An arginine, paired with another just before it in the chain, marks this site on the protein component of bacterial ribonuclease P. Around it, helices and strands offer a mix of positive charges and nonpolar side chains to an 85-residue minibinder.

Target: MEGLINRKFRLTKRTDFERVRREGTSYAHPLIVLVACRSEVSPEQAAPENGPNETPERLRIAVAAGKSIGNAVARNYAKRRMREAIRPLIAYMVTGWDLLFLARRPQQKADFEALQHAVKTVLRRAKLLKETR

Starting binder: DDLIDEFLDELKKKKDEKLIKIYKQIKELIKMDPESKESKKKFLKLKSSLIEVAEENPDDKDLAYDIKDIADFKFFGIEIDITPW

Predicted starting complex, target first:
Amino acid sequence: MEGLINRKFRLTKRTDFERVRREGTSYAHPLIVLVACRSEVSPEQAAPENGPNETPERLRIAVAAGKSIGNAVARNYAKRRMREAIRPLIAYMVTGWDLLFLARRPQQKADFEALQHAVKTVLRRAKLLKETR
Amino acid sequence: DDLIDEFLDELKKKKDEKLIKIYKQIKELIKMDPESKESKKKFLKLKSSLIEVAEENPDDKDLAYDIKDIADFKFFGIEIDITPW
């Protein structure tokens, strides 16, 4: 299944969102902002079965749209577009990161190909795309 | 720490000195201590000024509101509609 990205790539815990807020590095493009933060092993994820020196390699992603984007319909649409633009790139992304993609207002007037390019651009600047190809 | 250098470049293209001044003050608050009650209180005043600039100048509206949303995330986190993947 090409989509190995469902539940295992979700950035879901409130404490992880607060860490990304406090410590993340931002990369802006006219259509989006990426906030990237190195993953940490939580106490629940450091269960004994993982071993004392083993750090789970993971990639967790969230998408966000602020109130200035518009009403709930507009915000949900912006988030869906970003998820679809990110999806094909996940296999090429470096693990060990928590990522938040924030919609910017000009995204509303951009076609999907421009959004895909924006996502790739911020990932390259953050050095989050694998160079094995 | 220059949180988002690309916003500064966009601001310089607009040449809106009022908006640039507000953005630099927000950056300084984030750099110093965004978690303190004092910094959050000062941001709320700057946020009001930012909204005022956005409503008074259509050419700066998108950028001013984008800055507001990102600053809201940095100071409060809870005003952003976030969906886990």

All structures and binding effects here are computed rather than measured, and may be mistaken. Mutations are always in the binder, and each mutant is made from and compared with the working design, the best so far.

Binder Glu56 has no steady target contact, and Glu79 grazes target Lys67. Do E56V and E79G disrupt association?

Prediction: No, association is essentially unaffected, and neither is kept. Val56 stays clear of the target, while Gly79 forms a backbone hydrogen bond with Lys67 that brings no evident gain.

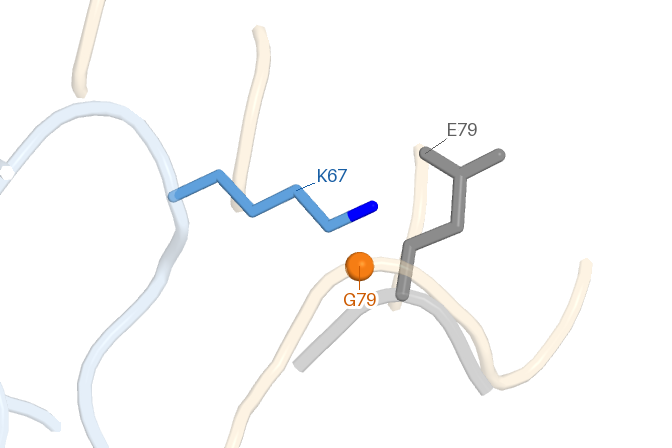
E79G near target Lys67, with the old side chain gray, the new one orange and target residues blue. The close-ups each come from a single predicted structure, whose polar contacts are dashed; some don't hold up in repeat predictions, and the text doesn't count them.

Binder Asp69 lies against target Gly66 and hydrogen-bonds to Ser68, while Ile70 rests on target Val33. Are D69Y and I70L likely to make the binder stickier?

Prediction: No, likely far less sticky, with no reliable pose. A tyrosine ring may not fit where a short aspartate meets the target's backbone, though leucine could contribute.

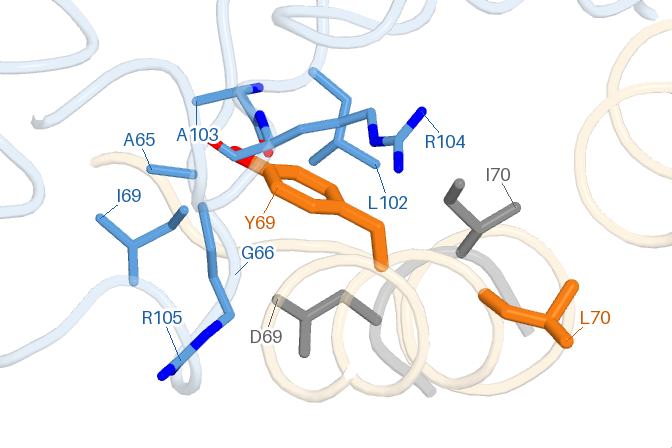
D69Y and I70L laid onto the earlier pose, near target Gly66, Leu102 and Arg104.

Binder Lys61 sits near the like charge of target Arg105, and Ile70 touches target Val33. What do K61Q and I70T do to the strength of the complex?

Prediction: Nothing notable, so both are dropped. Gln61 hydrogen-bonds to Arg105, while Thr70 nearly loses Val33. Relieved repulsion may offset lost packing, or neither may matter much.

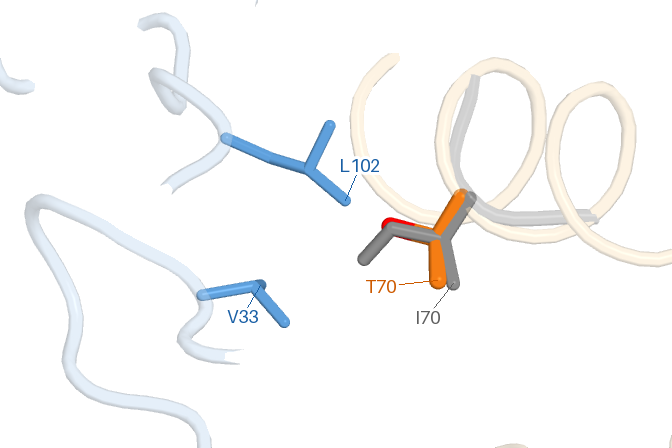
I70T beside target Val33 and Leu102.

Binder Tyr65 leans on target Ser68 and Arg105, and Pro84 on target Thr12. Were the binder to carry Y65V and P84Q, how would it fare?

Prediction: Likely far worse than the working design, and its placement is uncertain. Valine lacks the ring's reach and glutamine the proline's rigidity, so either could be responsible.

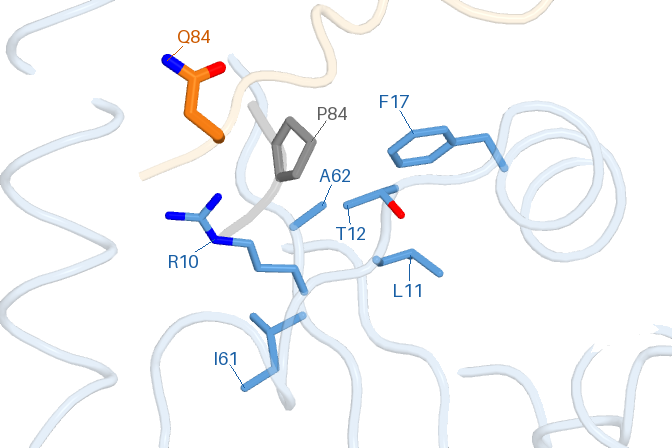
P84Q laid onto the earlier pose, near target Arg10, Leu11 and Thr12.

Binder Glu6 touches target Ala28 and forms a salt bridge with Arg125. Glu35 bridges to target Arg21 and rests on Arg22. By the best estimate, do E6D and E35S strengthen, weaken or preserve binding?

Prediction: They weaken it and are discarded. Asp6 retains both partners and adds a hydrogen bond to Ala28's backbone, but Ser35 loses steady contact. The missing charge pair with Arg21 is the likelier cost.

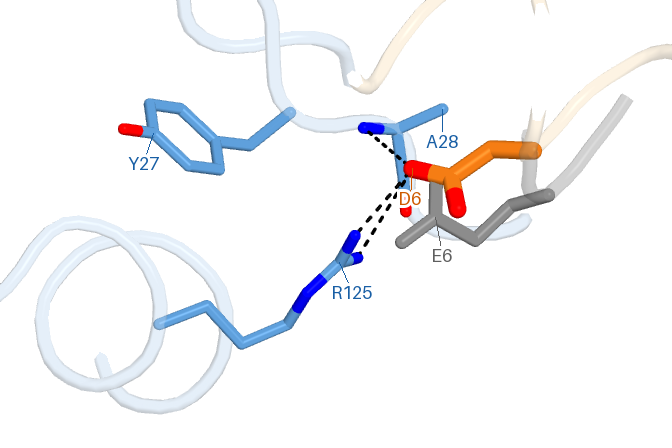
E6D beside target Tyr27, Ala28 and Arg125.

With binder Glu6 still meeting target Ala28 and Arg125, and Ile70 on target Val33, does the E6D, I70M mutant gain or lose affinity?

Prediction: Neither; affinity is about conserved, and the working design stands. Asp6 behaves as before, and Met70 shifts to target Leu102. Unless methionine masks a loss, E6D is tolerated, which points to E35S in the previous mutant.

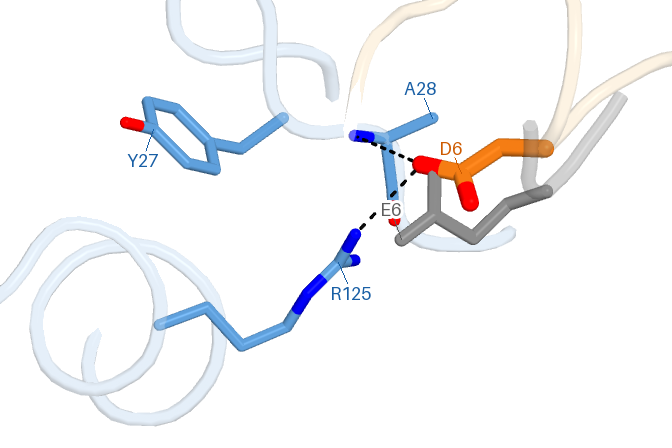
E6D with target Ala28 and Arg125, alongside Tyr27.

Binder Asp66 lies against target Arg104 and Arg105, forming a salt bridge with the first and a hydrogen bond to the second's backbone. Asp81 pairs its backbone with target Ala65 and its charge with Arg75 and Lys79. Do D66Y and D81E disrupt association?

Prediction: Yes, severely, leaving no trustworthy pose. Tyrosine removes a well-connected charge, a plausible cause, although glutamate's extra length may also misplace its acid group.

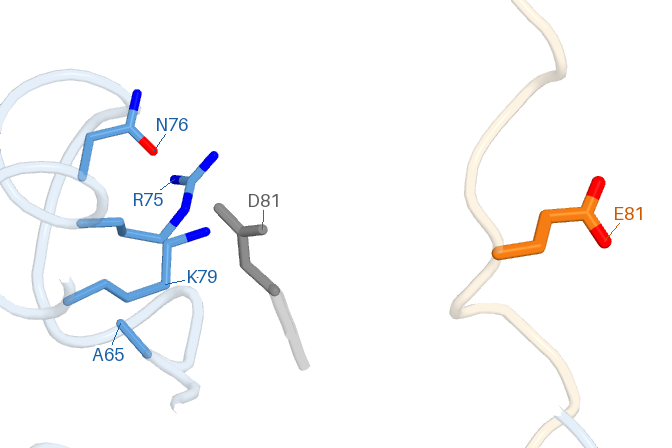
D81E laid onto the earlier pose, near target Ala65, Arg75 and Lys79.

Binder Ile70 touches target Val33. The terminal Trp85 nestles among target Phe9, Arg10, Ile61, Arg83, Ile86, Arg87 and Ile90, and bonds backbone to backbone with Ile61. Are I70F and W85Q likely to make the binder stickier?

Prediction: Yes, likely stickier, and both enter the working design. Phe70 spreads across target Ser26, Val33 and Leu102, while Gln85 only brushes Ile61. Broader packing at 70 may help, but the contacts do not explain why losing tryptophan's is affordable.

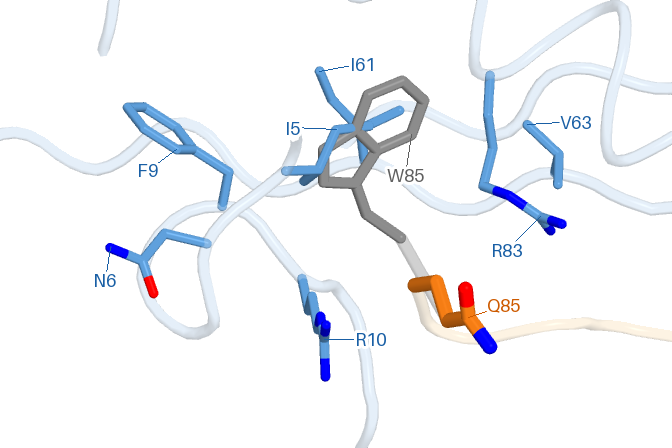
W85Q near target Phe9, Arg10, Ile61 and Arg83.

Binder Leu3 now has no steady target contact, and Thr83 only skims target Ala62, Val63 and Arg83. What do L3A and T83G do to the strength of the complex?

Prediction: They strengthen it, and both are carried forward. Ala3 settles on target Ser26 and Ala28, with backbone hydrogen bonding to Ser26, while Gly83 makes only light contact. A smaller side chain may let the first helix approach the target's strand, though glycine's flexibility could also help.

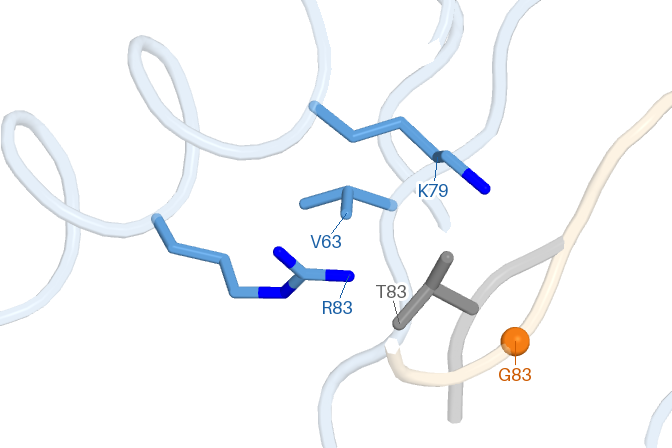
T83G near target Val63, Lys79 and Arg83.

Binder Glu6 bonds to target Ala28's backbone and pairs with Arg125, while Glu35 engages target Arg21 and Arg22. How would a binder carrying E6R and E35D fare?

Prediction: Likely much worse than the working design, without a dependable pose. Arg6 would bring a positive charge toward Arg125, and the shorter Asp35 may fall short of Arg21.

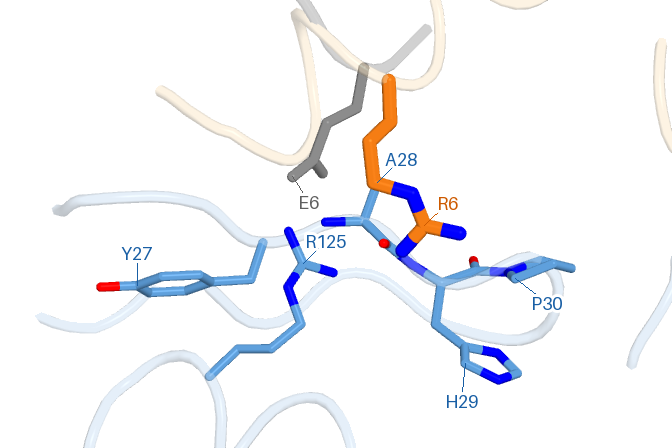
E6R laid onto the earlier pose, near target Ala28, His29 and Arg125.

Binder Glu79 grazes target Lys67, and Ile80 rests on target Ala64. What is the best estimate of how E79G and I80F affect binding?

Prediction: They strengthen it, and both join the working design. Gly79 bonds to Lys67's backbone, and Phe80 covers target Ala64, Ala65, Gly66 and Leu102. Binder Gly83 also gains a backbone bond with target Val63. Small target residues seem to leave room for a flat ring. E79G brought no evident gain earlier, which suggests Phe80 or the combination matters.

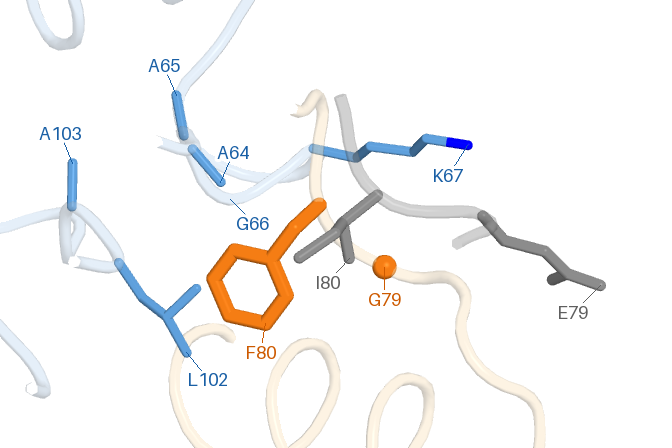
I80F and E79G near target Ala64, Gly66, Lys67 and Leu102.

Binder Asp60 has no steady target contact. Gln85 now touches target Arg10 and Ala62 and hydrogen-bonds to the backbones of Ile5, Leu11 and Val63. Does the D60I, Q85F mutant gain or lose affinity?

Prediction: It loses a great deal. Ile60 stays off the target, while Phe85 takes up much of the old tryptophan site, including target Ile61, Ile86 and Ile90. Glutamine's hydrogen bonds go, and binder Ala3 loses its packing. This tail position may suit a polar residue better, though D60I could also affect the binder's fold.

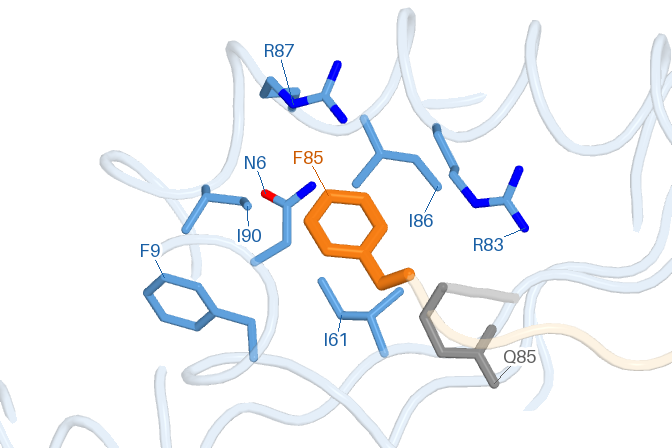
Q85F among target Phe9, Ile61, Ile86 and Ile90.

Binder Gly77 lightly touches target Glu18 and Arg21. Asp81 bonds to target Ala65's backbone and bridges to Arg75 and Lys79. Do G77K and D81Y disrupt association?

Prediction: Yes, badly, and no pose is convincing. Tyrosine forfeits the salt bridges, while lysine adds positive charge near Arg21 and may strain the loop.

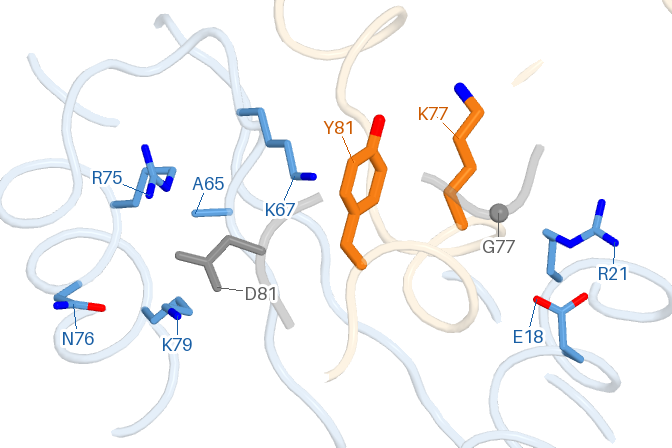
D81Y and G77K laid onto the earlier pose, near target Arg21, Arg75 and Lys79.

Binder Asp66 holds target Arg104 and Arg105. Pro84 now rests on target Met1 and Leu4, with its backbone bonded to target Arg83. Are D66W and P84V likely to make the binder stickier?

Prediction: No, likely far less sticky, with the pose in doubt. As with D66Y, a ring displaces an acid facing arginines, but losing proline may matter too.

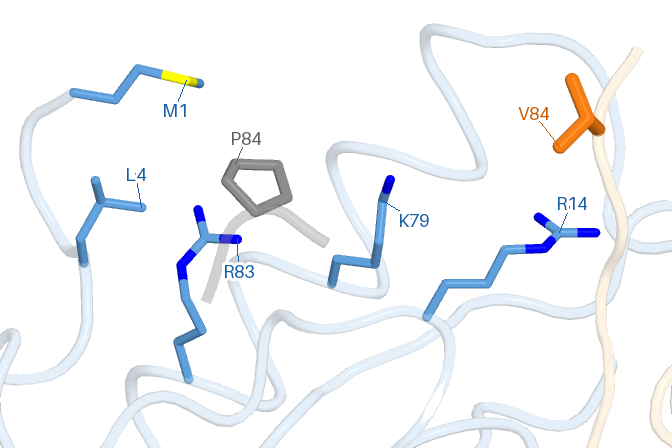
P84V laid onto the earlier pose, near target Met1, Leu4 and Arg83.

Binder Phe73 lies against target Arg21 and Leu100, and Ile82 against target Phe17 and Ala64. What do F73M and I82E do to the strength of the complex?

Prediction: They weaken it greatly. Met73 keeps Arg21 but trades Leu100 for Leu102. Glu82 abandons its nonpolar partners for a salt bridge with target Arg14, which apparently cannot repay the lost packing.

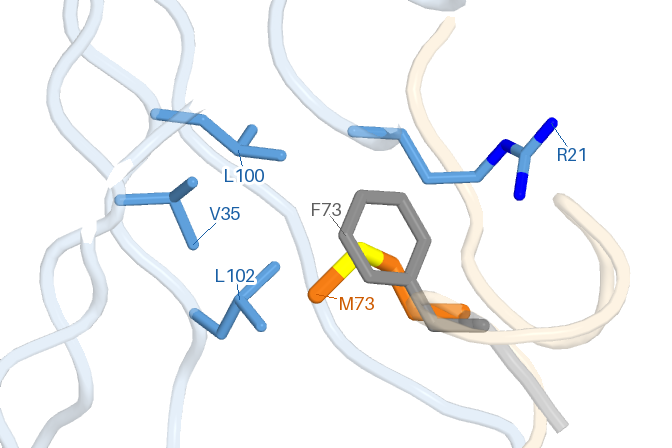
F73M near target Arg21, Leu100 and Leu102.

Binder Glu35 meets target Arg21 and Arg22. Asp69 sits against target Gly66 and hydrogen-bonds to Ser68 and the backbone of Lys67. With E35L and D69E, how would the binder fare?

Prediction: Likely far worse than the working design, with no credible pose. Leucine cannot form a salt bridge, and glutamate may be too long for aspartate's close fit.

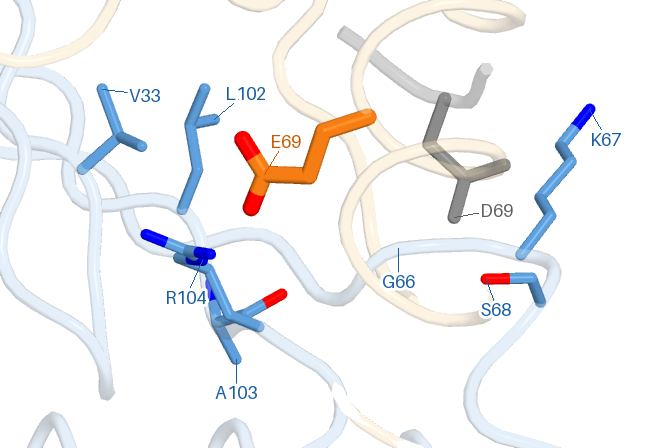
D69E laid onto the earlier pose, near target Gly66, Lys67 and Ser68.

Binder Glu10 forms a salt bridge with target Arg104, and Tyr65 leans on target Ser68 and Arg105. Do E10Q and Y65Q strengthen, weaken or preserve binding?

Prediction: They weaken it sharply, by this estimate. Gln10 scarcely reaches Arg104, and Gln65 keeps only Ser68. Binder Asp69 also loosens. Each arginine loses a partner, which probably explains the decline.

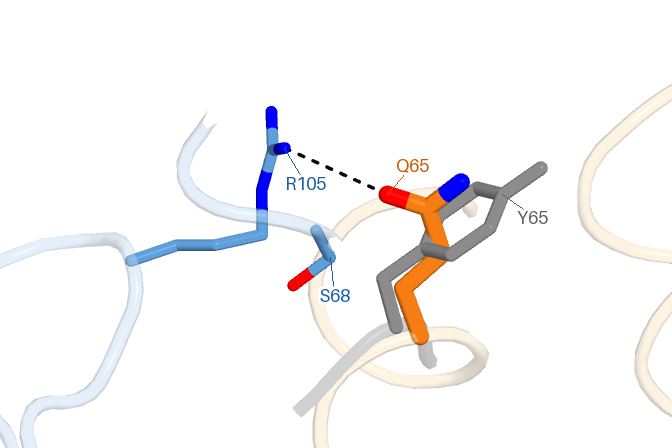
Y65Q beside target Ser68 and Arg105.

The best design overall carries L3A, I70F, E79G, I80F, T83G and W85Q. It is predicted to bind far better than the start, with a confidently modelled interface.

Final binder: DDAIDEFLDELKKKKDEKLIKIYKQIKELIKMDPESKESKKKFLKLKSSLIEVAEENPDDKDLAYDIKDFADFKFFGIGFDIGPQ

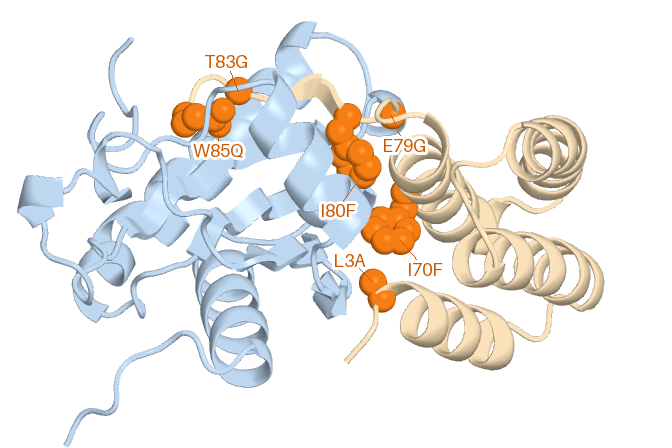
The final complex, target pale blue and binder pale orange, with side chains that differ from the start as orange spheres.

What does this target want from a binder?

The predictions favor acids facing its basic residues: binder Glu10, Asp62 and Asp66 at target Arg104 and Arg105, Glu35 at Arg21, and Asp81 at Arg75 and Lys79. Binder position 6 takes either acid, while 69 seems to need a short aspartate beside target Ser68.

They also favor rings at binder positions 65, 73 and 80, and isoleucine at 82 against target Phe17. Position 70 is more permissive, and its phenylalanine has no steady contact in the final model. Small residues at binder 3, 79 and 83 accompany backbone bonds to the target, and the tail does best ending in proline and glutamine.

They disfavor removing or reversing those acidic charges, replacing the aspartates with rings, and trading nonpolar packing for charge. Since mutations came in pairs, each single-position preference remains an inference.